Researcher: What surface of human Rho GTPase-activating protein 6 (ARHGAP6) does this antibody Fv cover?

The target is: LSLNPIYRQVPRLVDSCCQHLEKHGLQTVGIFRVGSSKKRVRQLREEFDRGIDVSLEEEHSVHDVAALLKEFLRDMPDPLLTRELYTAFINTLLLEPEEQLGTLQLLIYLLPPCNCDTLHRLLQFLSIVARHADDNISKDGQEVTGNKMTSLNLATIFGPNLLHKQKSSDKEFSVQSSARAEESTAIIAVVQKMIENYEALF

The starting binder is: VH: EVQLVQSGAEVKKPGESLKISCKGSGYSFTNYWIGWVRQMPGKGLEWMGIIYPGDSYTRYSPSFQGQVTISADKSISTAYLQWSSLKASDTAMYYCARTPYEEYSSYWFDYWGQGTLVTVSS VL: QSVLTQPPSVSGAPGQRVTISCTGSSSNIGAGYDVHWYQQLPGTAPKLLIYGNSNRPSGVPDRFSGSKSGTSASLAITGLQSEDEADYYCQSYDSSLSAYVFGGGTKLTVL

Co-folded model of the target and the binder:
């Protein structure tokens, strides 16, 4: 029996959202890409911010919880993968394929401990979502509808929220910004690789 | 300036295949959703489905799932709507429309193509 | 049969105020999903008029305004002009259908 201290430094909001979505959202078609209520998401965020003992329950929409998770990551003062390591993460794509995973492991090791723990929890969750993307047949022969969210789809959504180049006073992080189209491609590729190889990175 | 230019009007017979196009310009094509909307003669607007060209993620209205194929070729900034076998009831005006990425509530269509009239008759 | 119900027509004289209603249910507007509005002039493609319940895109005059309450939304047009004669559609998302939905449309006639 091993103790895993990595999860001790995961923000409660992140862990709660991941747990809720692992329980209720793995078969939800288009999870992270269906609209949510801005009002309800803001209310949940305020409850977490006040330190209220928030318990995400069945009645909380998986789409609202998905939006909450994305918003939290986007709004971090420094991106989860840090501005300091931005260029290093992007440049791993220039390495020979066999060197890329080892270099990502090193870069992850250089993150602040809280960031590393949070990334570990998030990638574990995203890898689970991606494994439920395709339709499947259960052991009982029943069809199980997939969520249709591949590793590429998840990286497209989460990549710009996790890794972006920060301008001084303004936050220039958005997939929707045309000035960021080429940066988004590289960022998405790095995060896709992390999702697909999560077990090798930790 | 943002533009969505659709392919020209089509006259087809039942059973024929068809692929109509919607070319986007003046913006970063892969960073915006393209939706397809049907308007039958004298009727209102119906959402058919949507694609994110950046990663080809596609979603269909239940009414159109299995009836049409939505796709995109990002190298030429073009989205497509395709039928494998047209029916007379497919006679309608078809619009493509762009929506900005948004996490809350729902997507809105900020720019629309001029429409492609498809007529299916024997 | 539209999920969102709009009156088939409304009319007003130039300079007057008209409102167009969009009535939904607990699975769409009542669930907190935003309402968007489109204007379709005769023979043309629809054009975005209001998004996110009440926001005007650039180029839409402030005499157009939107609001949402409960399970319904409303588009108000003040200072009515002859060029406002068009069909108007509301749009939202419906969770029970897992689909984006449009209202049936309202024809505005300027007298």
């Amino acid at each position: 029996l091993s103790l895993n201290p990595i999860y001790r430094q995961v923000p409660r909001l992140v862990d709660s959202c991941c747990q809720h979505l692992e329980k209720h959202g793995l078969q939800t078609v288009g999870i992270f890409r269906v609209g949510s209520s801005k009002k309800r998401v803001r209310q949940l965020r305020e409850e977490f911010d006040r330190g209220i003992d928030v318990s995400l329950e069945e009645e909380h929409s998986v789409h609202d919880v998905a939006a909450l998770l994305k918003e939290f990551l986007r709004d971090m003062p420094d991106p989860l993968l840090t501005r300091e390591l931005y260029t290093a993460f992007i440049n791993t794509l220039l390495l020979e394929p066999e060197e890329q995973l080892g270099t990502l492991q090193l870069l992850i090791y250089l993150l602040p401990p809280c960031n590393c723990d949070t990334l570990h929890r998030l990638l574990q969750f995203l890898s689970i979502v991606a494994r439920h993307a395709d339709d499947n047949i259960s052991k009982d022969g029943q069809e199980v509808t997939g969520n249709k969210m591949t590793s590429l789809n998840l990286a497209t959504i989460f990549g710009p929220n996790l890794l972006h180049k920060q301008k001084s006073s303004d936050k220039e992080f958005s997939v929707q910004s045309s000035a960021r189209a080429e940066e988004s491609t590289a960022i998405i590729a790095v995060v896709q690789k992390m999702i697909e190889n999560y077990e090798a990175l930790f | 300036e943002v533009q969505l230019v659709q392919s020209g009007a089509e006259v087809k017979k039942p059973g024929e295949s068809l692929k109509i196009s919607c070319k986007g310009s003046g913006y970063s094509f892969t960073n915006y959703w393209i939706g397809w909307v049907r308007q039958m003669p004298g009727k209102g607007l119906e959402w058919m489905g949507i694609i994110y060209p950046g990663d080809s993620y596609t979603r269909y209205s239940p009414s159109f799932q299995g009836q049409v194929t939505i796709s995109a070729d990002k190298s030429i900034s073009t989205a497509y709507l395709q039928w494998s076998s047209l029916k007379a009831s497919d006679t309608a005006m078809y619009y493509c429309a762009r929506t900005p990425y948004e996490e809350y509530s729902s997507y809105w269509f900020d720019y629309w193509g001029q429409g492609t009239l498809v007529t299916v008759s024997s | 049969q539209s999920v969102l119900t709009q009156p088939p027509s409304v009319s007003g004289a130039p300079g007057q105020r008209v409102t167009i209603s969009c009535t939904g249910s607990s699975s769409n507007i009542g669930a907190g999903y935003d309402v968007h509005w489109y204007q379709q002039l005769p023979g043309t493609a629809p054009k975005l008029l209001i998004y996110g319940n009440s926001n005007r895109p650039s180029g839409v005059p402030d005499r157009f305004s939107g609001s949402k309450s409960g399970t319904s939304a409303s588009l108000a047009i003040t200072g009515l002009q002859s060029e406002d004669e068009a069909d108007y559609y509301c749009q939202s998302y419906d969770s029970s259908l897992s689909a984006y939905v449009f209202g049936g449309g309202t024809k505005l006639t300027v007298l």

Modeller: It covers the loop from Arg33 to Ser36 and nearby helices bearing Lys38, Lys70, Arg74 and Asn153, a largely basic surface. Binder residues are marked HC (heavy chain) or LC (light chain), unmarked residues are the target's, and numbering is sequential along each chain. The structures and binding effects, however plausible, are predictions rather than measurements.

Researcher: How would a mutant carrying HC E102D and HC S105E fare?

Modeller: Likely on par with the start, which remains the baseline. HC Glu105 reaches further than serine, meeting Arg33 and Val34 and forming a salt bridge with Lys70, while HC 102 stays peripheral. Hydrogen bonds lost to Thr156 and Arg74 may offset this.

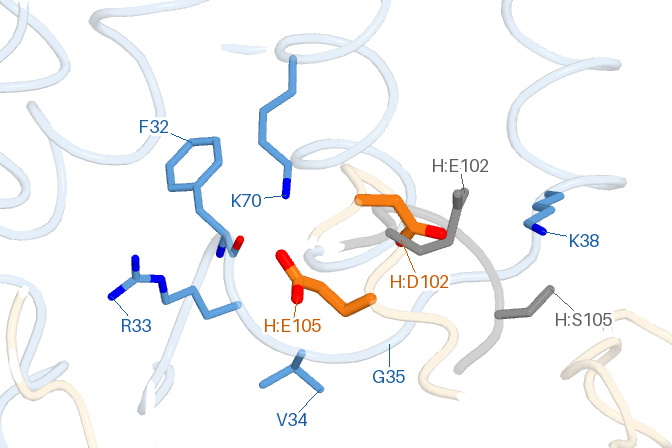
HC S105E and E102D near Arg33, Lys38 and Lys70, with old side chains gray, new ones orange and target residues blue. In every panel, a dashed line is a polar contact in that particular model; only those that persist from model to model count as bonds in the text.

Researcher: Would HC Y57W with HC E102D hold the target more firmly?

Modeller: Yes, in the prediction, and both changes enter the baseline. The larger HC Trp57 keeps tyrosine's contacts with Arg33, Met149 and Asn153, adds Gly30 and hydrogen-bonds to the Lys148 backbone. HC Asp102 has no lasting contact, which suggests the tryptophan matters, but the changes come together and the pose shifts.

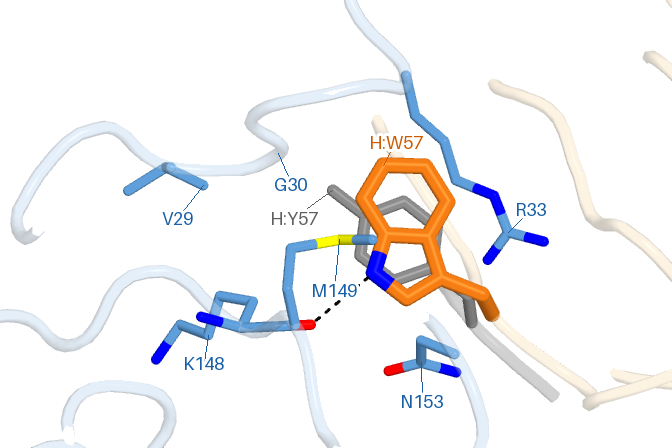
HC Y57W beside Gly30, Arg33, Lys148 and Met149.

Researcher: Is HC W57Y with HC T99H a gain or a loss?

Modeller: A large predicted loss. HC Tyr57 gives up Gly30 and the Lys148 hydrogen bond, and the pose moves. Neither residue at HC 99 engages the target, though the bulkier histidine might disturb the binder's loop.

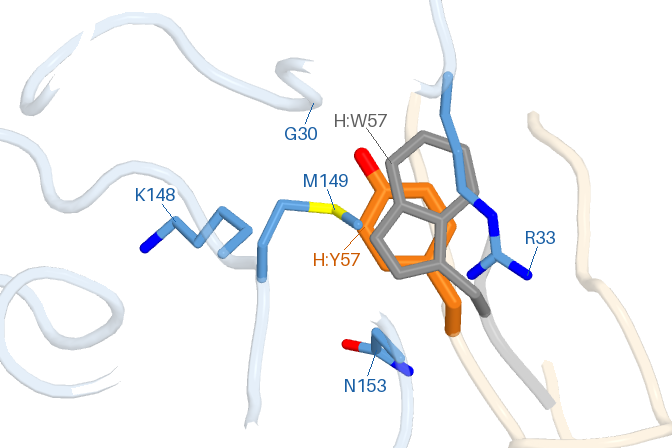
HC W57Y beside Gly30, Arg33 and Lys148.

Researcher: True or false: HC N31T with HC W57Y alters binding very little.

Modeller: False, though predicted binding slips only slightly. HC 31 stays at the fringe, and HC Tyr57 again lacks the Lys148 bond. This milder result points toward HC T99H as the previous mutant's main problem.

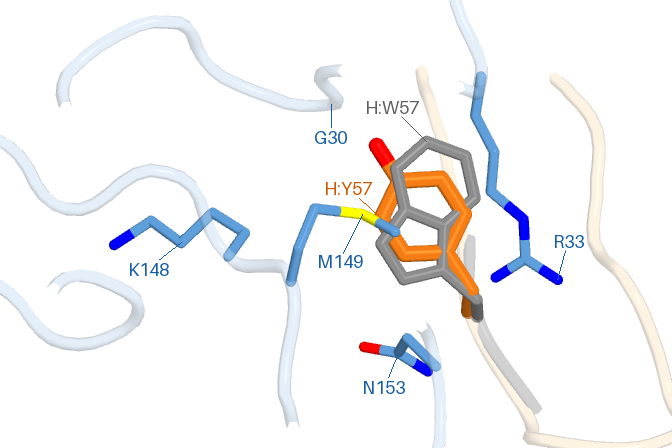
HC W57Y among Arg33, Met149 and Asn153.

Researcher: How would HC N31D with HC P100S compare?

Modeller: Likely better, and this becomes the baseline. HC Asp31 settles against Ala181 and Glu182, a region asparagine only grazes, while HC Ser100 newly brushes Ser178. HC Asp102 also gains a salt bridge with Lys38. Removing proline may let the loop adjust, but neither change is isolated.

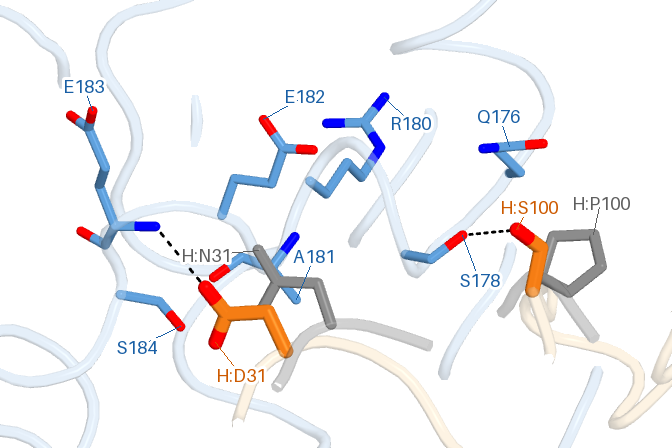
HC N31D and P100S near Ser178, Ala181 and Glu182.

Researcher: Would HC E103L tighten the hold?

Modeller: No, the modelled hold is about as firm, so the baseline stays. Leucine loses the Arg74 salt bridge but lies against Lys70, Glu71 and Arg74, keeping the backbone hydrogen bond to Lys70. Contact with their hydrocarbon stems may compensate.

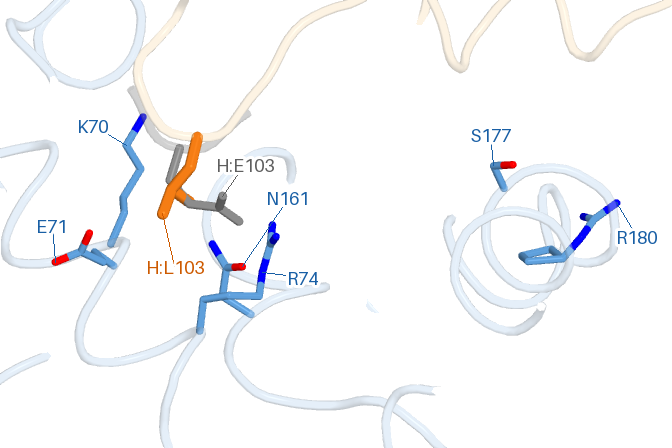
HC E103L beside Lys70, Glu71 and Arg74.

Researcher: Is LC S95D a gain or a loss?

Modeller: A predicted loss. Aspartate forms a salt bridge with Arg40 where serine has no stable partner. However, HC Asp55 loses its packing against Thr156, and HC Glu103 loses its Lys70 bond and Glu71 contact, possibly outweighing the new pair.

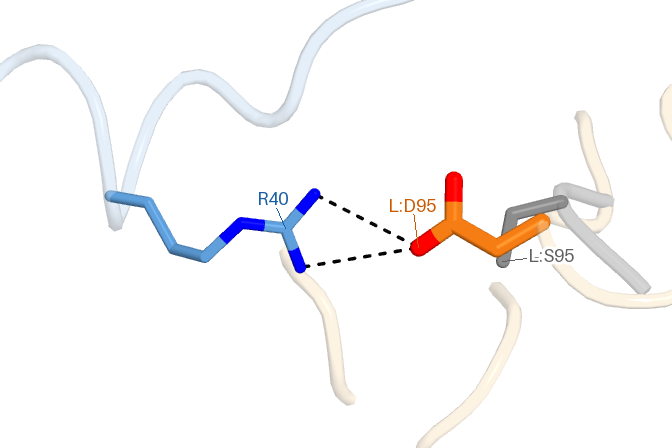
LC S95D beside Arg40.

Researcher: True or false: combining HC D31S, HC E103I and LC S95D makes little difference.

Modeller: True, as computed. HC Ser31 retains Ala181 and Glu182, while HC Ile103 trades the Arg74 salt bridge for packing against Lys70 and a backbone bond to Ser177. LC Asp95 finds no steady partner, and HC Asp102 loses its bridge to Lys38.

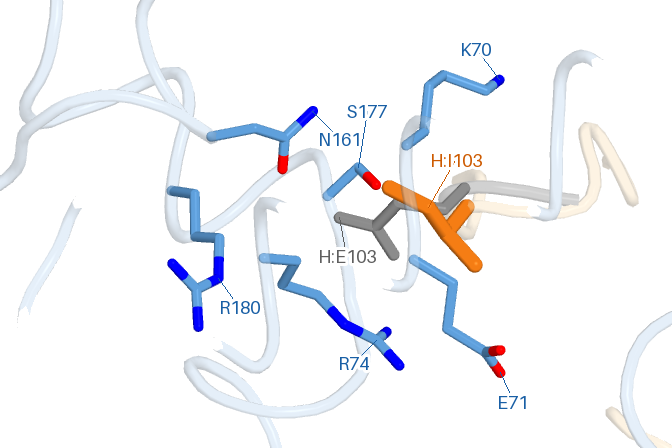
HC E103I near Lys70, Arg74 and Ser177.

Researcher: How would just HC D31S and HC E103I fare?

Modeller: Likely level with the baseline, which stands. The trade at HC 103 recurs, HC Ser31 adds a backbone bond to Ser178, and salt bridges to Lys38 are lost. LC S95D thus seems to matter little in this setting.

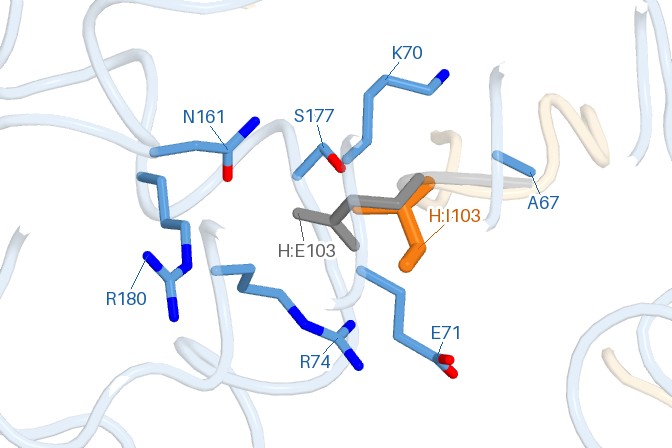
HC E103I near Ala67, Lys70 and Arg74.

Researcher: Would HC W57Y, E103I, S105E and S106H, together with LC S95D, grip more firmly?

Modeller: Yes, slightly, by prediction, and all five join the baseline. HC Glu105 adds Phe32 contact and a Lys70 salt bridge, while HC Ile103 rests against that lysine. Unlike serine, HC His106 engages the target, bonding to the Ser36 backbone and leaning on Lys38. HC Tyr57 forfeits the Lys148 bond, and LC Asp95 only skims Arg40. No single change can take the credit.

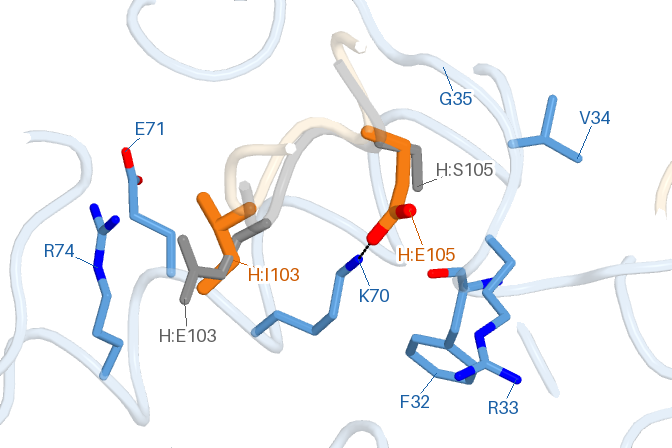
HC E103I and S105E near Phe32, Lys70 and Arg74.

Researcher: Is reverting with HC I103E and HC H106S a gain or a loss?

Modeller: An expected loss. HC Glu103 regains the Arg74 salt bridge but stops packing against Lys70 and Glu71, and HC Ser106 lets go of Ser36 and Lys38. The restored charge pair apparently cannot cover both losses.

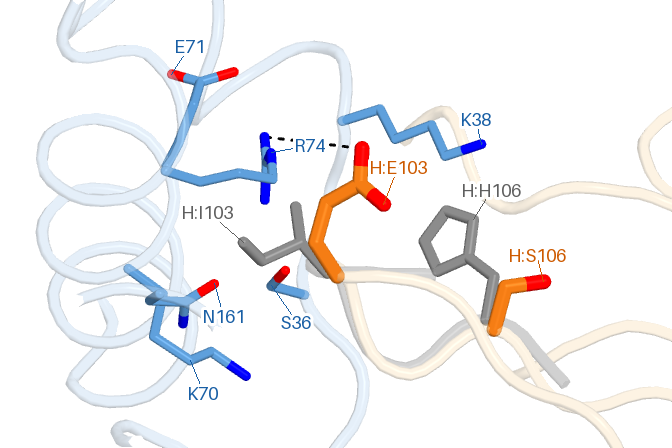
HC I103E and H106S near Ser36, Lys38 and Arg74.

Researcher: True or false: HC D31T, HC I103L and LC S98Y leave binding much the same.

Modeller: True in the prediction, so none is kept. HC Leu103 covers isoleucine's patch plus Ala67, HC Thr31 sits closer to Ala181 and Glu182, and LC Tyr98 newly reaches Val34. LC Tyr33 loses its bond to the Gly35 backbone, perhaps cancelling these additions.

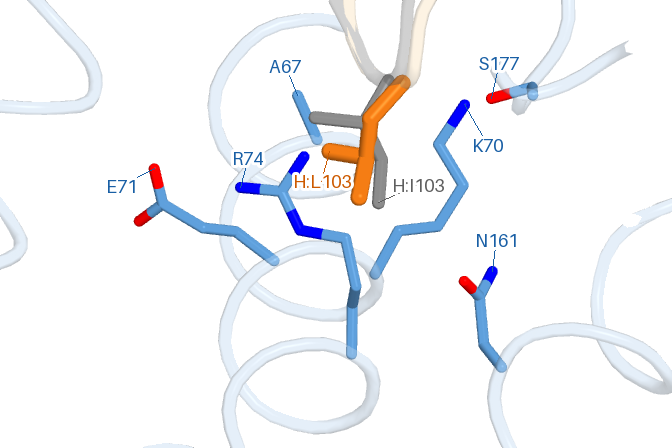
HC I103L beside Ala67, Lys70 and Glu71.

Researcher: How would HC D31N, HC I103E and LC S98Y do?

Modeller: Likely worse. HC Asn31 gains a bond to the Ala181 backbone and HC Glu103 bridges to Arg74, but LC Tyr98 makes only glancing contact. HC Tyr104 no longer packs against Glu71, and the Gly35 bond goes. Glutamate at HC 103 may be less welcome now that HC Glu105 is nearby.

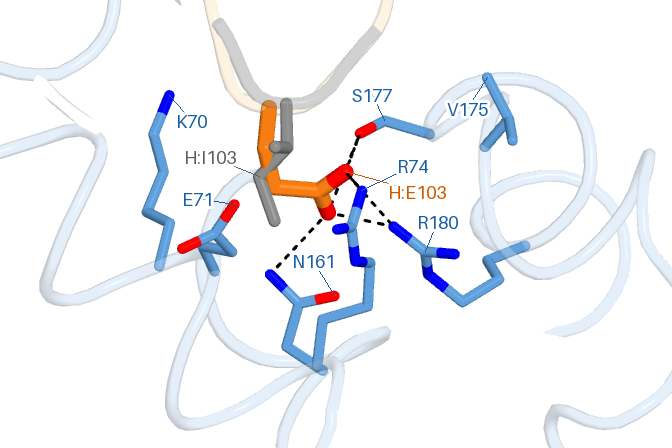
HC I103E beside Lys70, Glu71 and Arg74.

Researcher: Would HC D102R hold on more firmly?

Modeller: No, less firmly, as modelled. The Lys38 salt bridge disappears, and arginine meets Thr156 in a different pose. Reversing a charge beside a lysine plausibly causes repulsion.

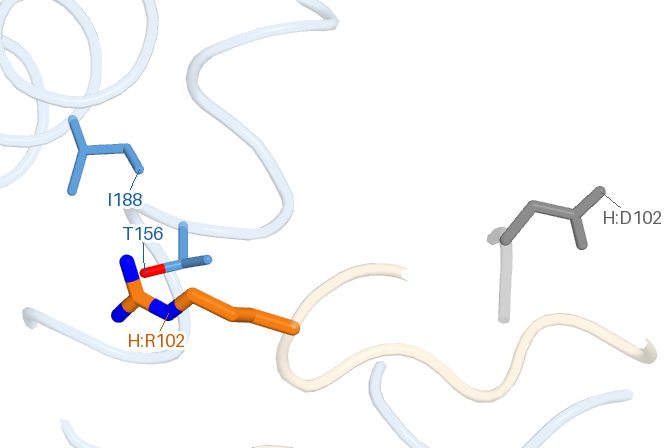
HC D102R with Thr156 and Ile188, the old binder overlaid on the new pose.

Researcher: Which design is best overall?

Modeller: The one carrying HC N31D, P100S, E102D, E103I, S105E and S106H with LC S95D. It is predicted to bind far better than the start, with a confidently modelled interface.

Its sequence is: VH: EVQLVQSGAEVKKPGESLKISCKGSGYSFTDYWIGWVRQMPGKGLEWMGIIYPGDSYTRYSPSFQGQVTISADKSISTAYLQWSSLKASDTAMYYCARTSYDIYEHYWFDYWGQGTLVTVSS VL: QSVLTQPPSVSGAPGQRVTISCTGSSSNIGAGYDVHWYQQLPGTAPKLLIYGNSNRPSGVPDRFSGSKSGTSASLAITGLQSEDEADYYCQSYDDSLSAYVFGGGTKLTVL

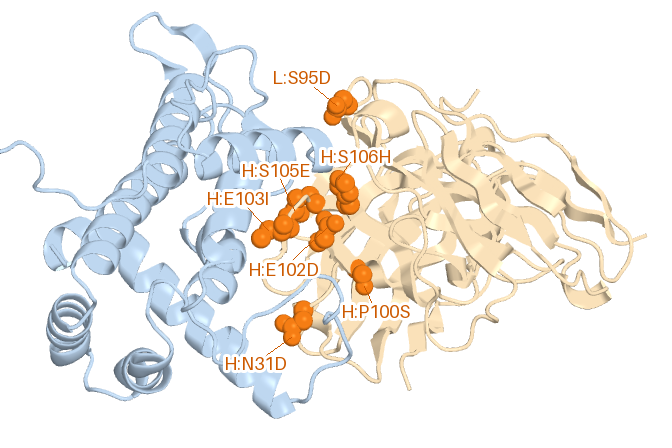
The final complex, with the target pale blue, the binder pale orange and side chains differing from the start as orange spheres.

Researcher: What does this target want from a binder?

Modeller: The predictions favor acids facing its basic residues: HC Asp55 at Arg33, HC Asp102 and LC Asp34 at Lys38, and HC Glu105 at Lys70. Aromatic rings surround Arg33, from HC Trp33 and either tyrosine or tryptophan at HC 57. HC Tyr104 and HC His106 supply hydrogen bonds to Ser36 and packing against Lys38. In that setting, isoleucine or leucine suits HC 103, while HC 31 tolerates several small polar residues.

They disfavor arginine at HC 102 and, less certainly, histidine at HC 99 or glutamate at HC 103 in the final loop. An added salt bridge is not enough to improve predicted binding when contacts elsewhere are lost.